The target is a gamma-glutamylcyclotransferase AIG2-like domain-containing protein from Penicillium brevicompactum, and the sequence shown may be a single domain of it. Its site brings together helices, strands and loops, and the binder is a helical miniprotein of 81 residues. Every structure and binding outcome here is a computed prediction, with no affinity measurement behind it.

Target sequence: MAFSPNSPRDFKQALANTLTDQEVDTFLRQPDSSPSFAYGALMLPTILKYHTDIDQKVRIQKSMTKATLHGYQLCQYADQGMPVIVQSDNRDHKVEGILVFGLNREQRNAIHELESGLQKLASVQVQICQRRLKDNKHSMRMIDAGAFEWNPAGDSTTGNHFGLKLIRGSMWDVEPFLQSPLCRHMVQSQDRRSREAALEDQERYL

Starting binder, which serves as the first lead: MRRRRMSPEEKRRALERFVRALEEGDEDEAAEIFLAVDDRGLLEDFLEAVEEQIAEADKPISAELEYFARFLKKMIRKARR

## Trial 1: Position 32

What happens when E32F puts an aromatic ring on the binder's second helix? The predicted effect is strongly negative, and the starting design remains the current lead. E32 rests against target P181 and forms a salt bridge with R184. Phenylalanine cannot make that bridge and adds bulk, which may matter, but the variant cannot be placed reliably enough to tell.

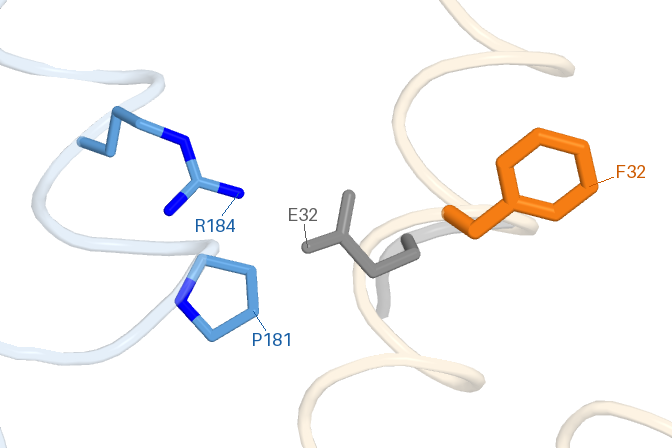
E32F on the earlier design's pose, with the old side chain gray, the new one orange and target P181 and R184 blue. Dashes in these pictures mark polar contacts in a single prediction; a bond that most other predictions lack is treated as absent in the text.

## Trial 2: Positions 60, 67 and 71

How does P60G+Y67E+F71V fare? It is predicted to be neutral and is not adopted. The binder's loop gives up P60's contacts with target Y77 and F162. On the fourth helix, E67 still hydrogen-bonds to target H51 but trades M82 for F177, while V71 retains only Y50 and M186 of the ring's partners. The binder sits differently, so this says little about each edit in the original pose.

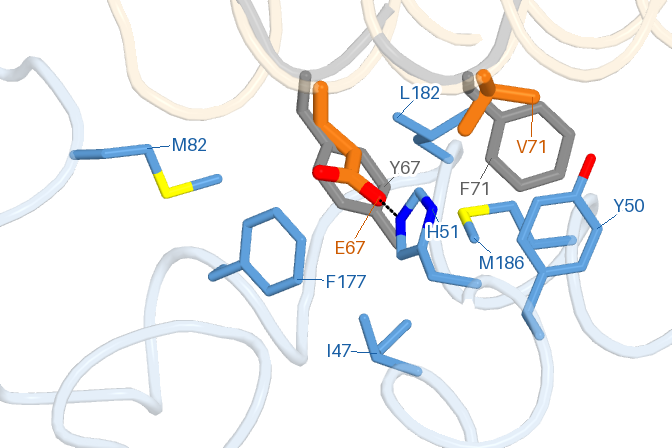
Y67E and F71V near target Y50, H51, F177, L182 and M186, with the old binder laid onto the new pose.

## Trial 3: Positions 63 and 70

What does A63M+R70V do on the fourth helix? It brings a predicted gain and becomes the current lead. A63 only grazes the target, whereas M63 reaches V84, L118 and Q119. V70 forfeits arginine's hydrogen bond to the target's L114 backbone but lies against E113 and L114, and binder Y67 gains a hydrogen bond to E115. Methionine plausibly fills a largely nonpolar hollow, though the edits are not tested apart.

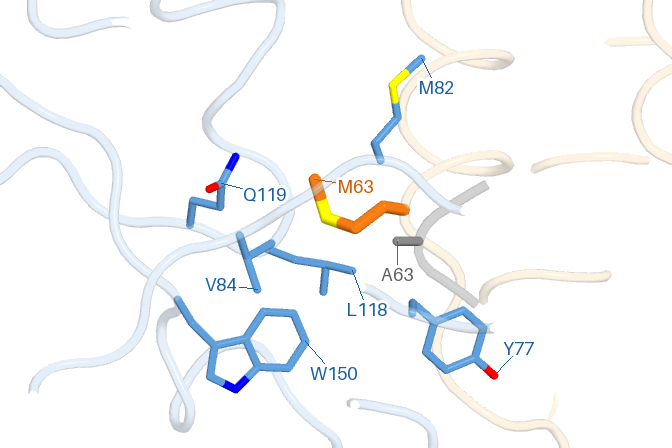
A63M among target Y77, M82, V84, L118, Q119 and W150.

## Trial 4: Position 31

What follows from removing a methyl group with A31G? The edit is predicted to be very harmful, so the current lead stands. A31, in the second helix, touches target L182, and the glycine variant has no dependable pose. Glycine offers no side chain and tends to loosen helices, either of which could contribute.

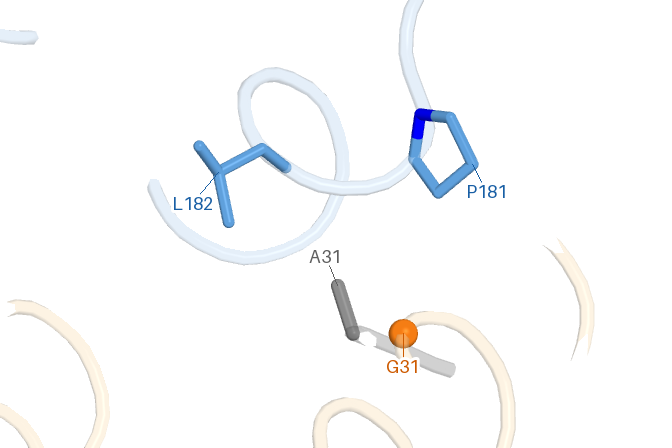
A31G beside target P181 and L182.

## Trial 5: Position 71

How does F71V behave by itself? It is superior by the score and is carried forward. F71 spans target Y50, H51, L182 and M186, while valine keeps only L182. Meanwhile binder M63 gains target M82, and Y67 gains A41 and H51, although A31 and L35 leave L182. The smaller side chain may let the fourth helix settle so that its neighbors fit more closely.

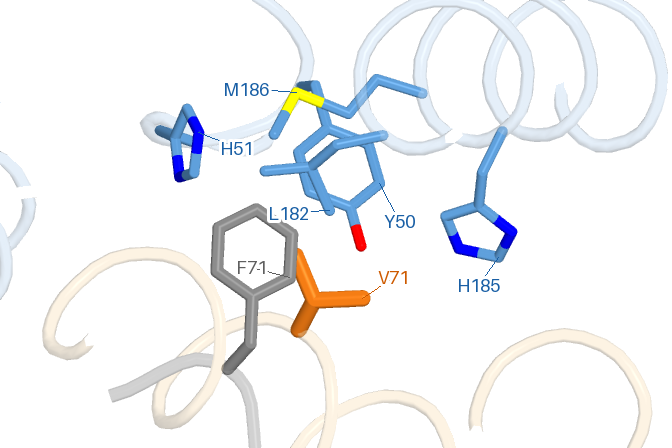
F71V with target Y50, H51, L182, H185 and M186.

## Trial 6: Positions 28 and 67

Where does D28Y+Y67D take the design? To a large predicted loss, and the pair is dropped. Binder residue 28 meets target P181 either way. Y67, however, nestles among target A41, H51, M82 and L114 and hydrogen-bonds to E115, whereas aspartate hardly reaches the surface. The pose shifts, and binder M63 loses V84 and Q119. Emptying the tyrosine's pocket is a likely cause, though D28Y may contribute.

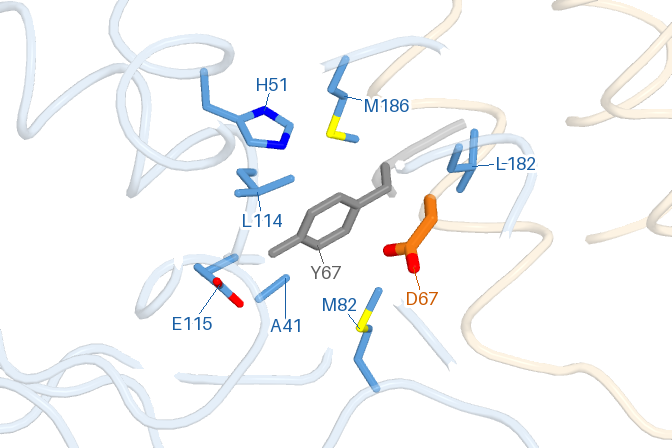
Y67D among target A41, H51, M82, L114 and E115.

## Trial 7: Positions 45 and 66

What comes of D45E+E66R? The pair is predicted to be beneficial and joins the current lead. Position 45, in the binder's third helix, has no lasting target contact before or after. E66 merely brushes the target, but R66 lies against S116 and hydrogen-bonds to its backbone. Arginine's reach and hydrogen-bond donors could explain the gain, although an indirect effect of D45E cannot be excluded.

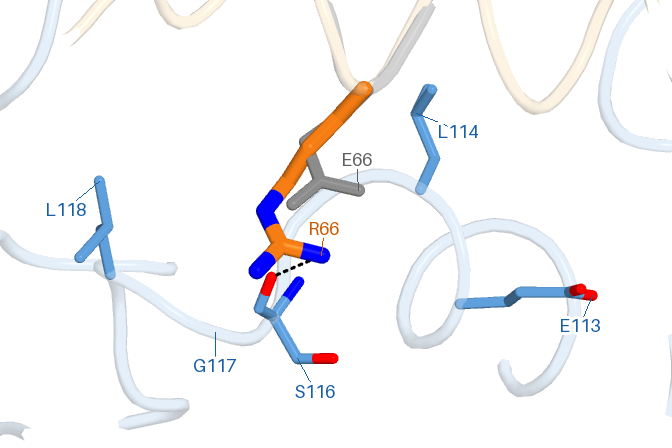
E66R near target E113, L114, S116, G117 and L118.

## Trial 8: Positions 61 and 66

How does the binder respond to I61D+R66G? The pair is predicted to be harmless but brings no gain, so the current lead stays. In the loop, D61 loses most of isoleucine's contact with target Y77 and L118. G66 gives up the S116 hydrogen bond, and binder Y67 loses its bond to E115, while V70 gains E113. The contacts do not explain this tolerance, but R66 appears dispensable here.

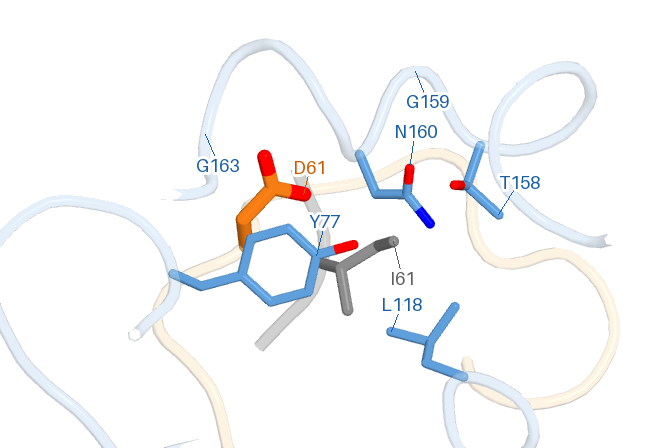
I61D near target Y77, L118 and N160.

## Trial 9: Positions 18 and 63

What difference does F18L+M63Q make? Next to none by the score, and it is set aside. Position 18, in the first helix, stays clear of the target. Q63 keeps target M82 and swaps methionine's contacts with V84, L118 and Q119 for a hydrogen bond to E115. A long polar side chain may thus compensate for lost packing.

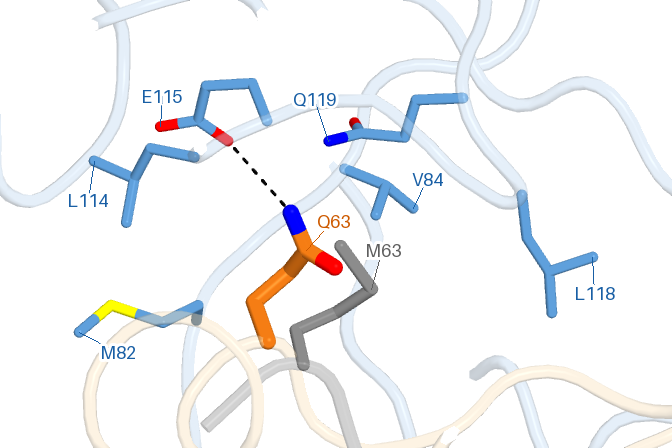
M63Q with target M82, V84, E115, L118 and Q119.

## Trial 10: Positions 28, 32 and 61

What about D28N+E32S+I61S? The predicted effect is neutral, leaving the current lead in place. N28 still meets target P181, S32 scarcely does and loses the R184 salt bridge, and S61 keeps Y77 but not L118. The bridge therefore seems optional, which suggests that E32F suffered from something more, perhaps its bulk.

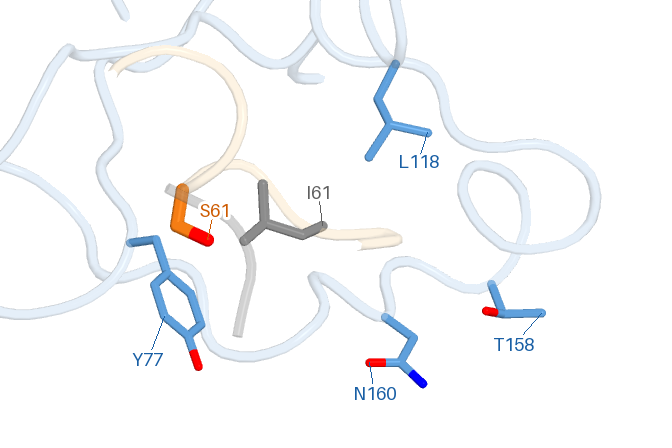
I61S beside target Y77, L118, T158 and N160.

## Trial 11: Positions 26, 62 and 78

How does D26E+S62L+K78E compare? The predicted effect is positive, and this variant becomes the current lead. Loop position 26 remains off the interface. At the start of the fourth helix, L62 covers target Y77 and L118, where serine had no stable contact. At its far end, K78 sat near the similarly charged target R192, whereas E78 forms salt bridges with R192 and R193. Both changes suit their surroundings, though neither is isolated, and binder E32 loses its bridge to R184.

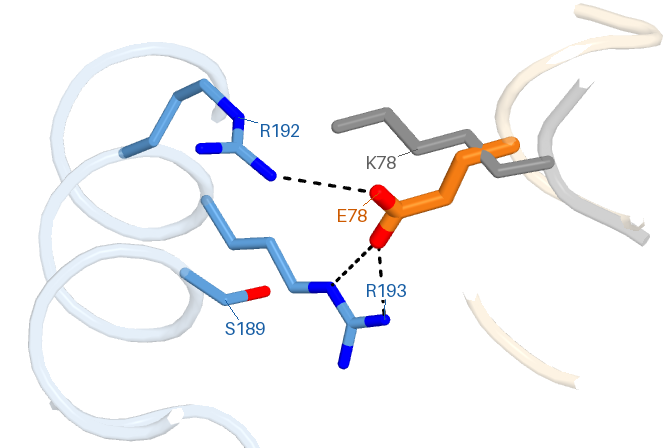
K78E facing target S189, R192 and R193.

## Trial 12: Position 31

What does A31G do in this background? It is predicted to be strongly deleterious and is discarded. Alanine and glycine alike only skim target P181, while binder L62 loses Y77 and M63 gains L118. With so little direct contact at stake, alanine's value may lie in supporting the binder's own helix.

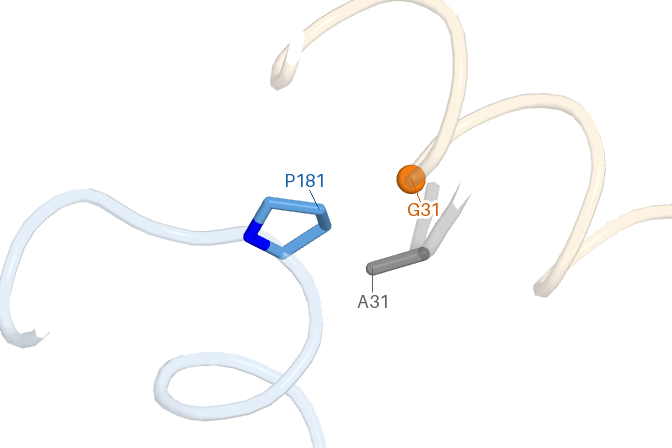
A31G near target P181, with the old binder laid onto the new pose.

## Trial 13: Positions 35 and 75

What is the effect of L35E+M75Y? The variant is far inferior by the score, so the current lead holds. L35, on the second helix, lies against target P181 and H185, and M75, on the fourth, also meets H185. E35 leaves the surface and Y75 only grazes R192. The pose shifts, taking binder D28 and E32 off P181. Charge and a rigid ring probably fit this patch poorly, but their shares are unknown.

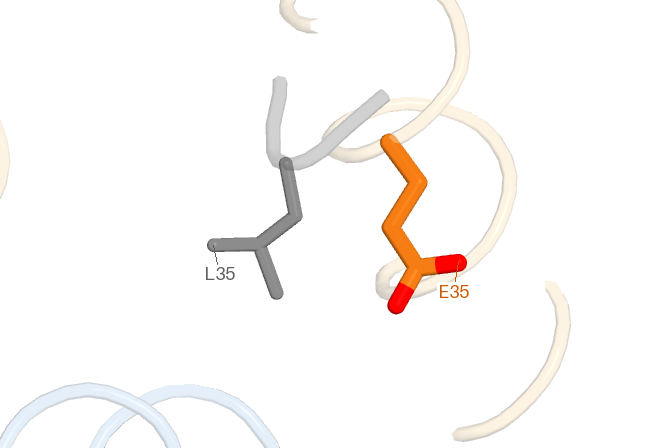
L35E with the old binder laid onto the new pose, and no target residue close enough to draw.

## Trial 14: Positions 59 and 67

How does K59P+Y67L turn out? It gives a predicted loss and is not kept. Loop position 59 has only glancing target contact in either form. L67 touches target L114 and L182 but lacks tyrosine's contacts with A41, H51 and M82 and its hydrogen bond to E115. Binder M63 and E64 also lose M82. Nonpolar character alone seems insufficient here, though proline may also disturb the loop.

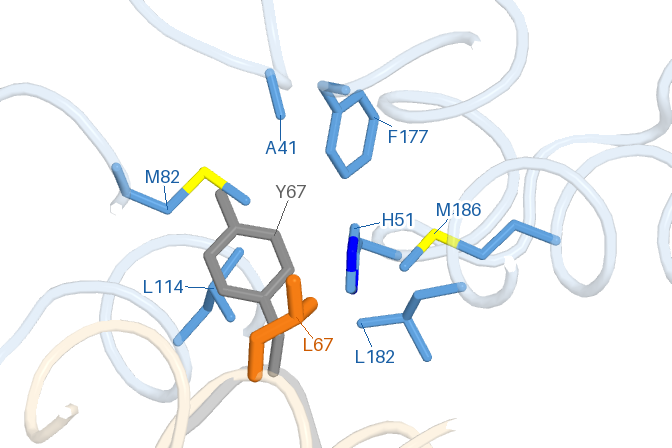
Y67L among target A41, H51, M82, L114 and L182.

## Trial 15: Positions 31 and 66

What results from A31E+R66A? The predicted effect is sharply negative, and the current lead is unchanged. E31 presses on target P181 and bridges to R184, but binder D28 loses P181 and L62 loses Y77. A66 drops the S116 hydrogen bond. Since a variant with glycine at 66 was tolerated, suspicion falls on A31E, although the pair is not separated.

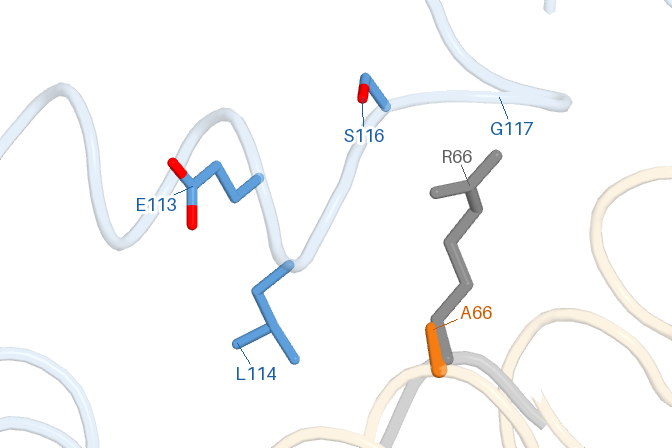
R66A near target E113, L114, S116 and G117.

## The resulting design

The best design comes from trial 11 and carries D26E+D45E+S62L+A63M+E66R+R70V+F71V+K78E. It is far superior to the start by the score, and its interface is predicted with confidence.

Final binder: MRRRRMSPEEKRRALERFVRALEEGEEDEAAEIFLAVDDRGLLEEFLEAVEEQIAEADKPILMELRYFAVVLKKMIREARR

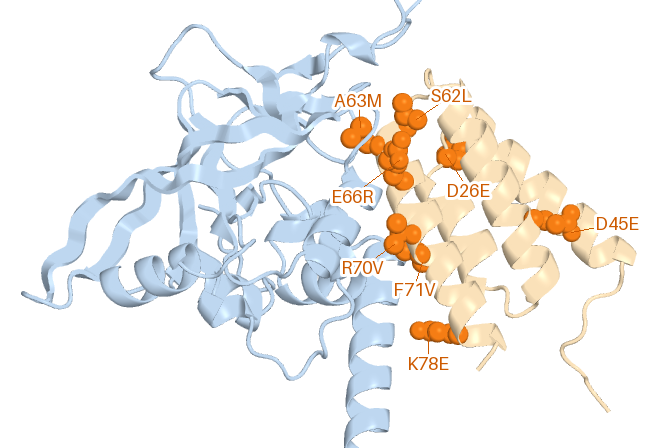
The final complex, with the target pale blue, the binder pale orange and side chains that differ from the start as orange spheres.

## What this target wants

The predictions favor an interface carried by the binder's fourth helix. Tyrosine at 67 fills the pocket of target A41, H51, M82 and L114 and hydrogen-bonds to E115. Leucine at 62 suits target Y77 and L118, and a long side chain at 63, methionine or perhaps glutamine, suits the surface around M82. Compact valines fit at 70 and 71, with the clearest evidence at 71. Glutamate at 78 complements target R192 and R193, while arginine at 66 offers an apparently optional bond to S116.

Beside target P181 and H185, the predictions favor keeping binder A31, L35 and M75, while position 61 tolerates small polar residues. They argue against glycine at 31 and phenylalanine at 32. Less firmly, because these edits came in pairs, they discourage glutamate at 31 or 35, tyrosine at 75, and aspartate or leucine at 67.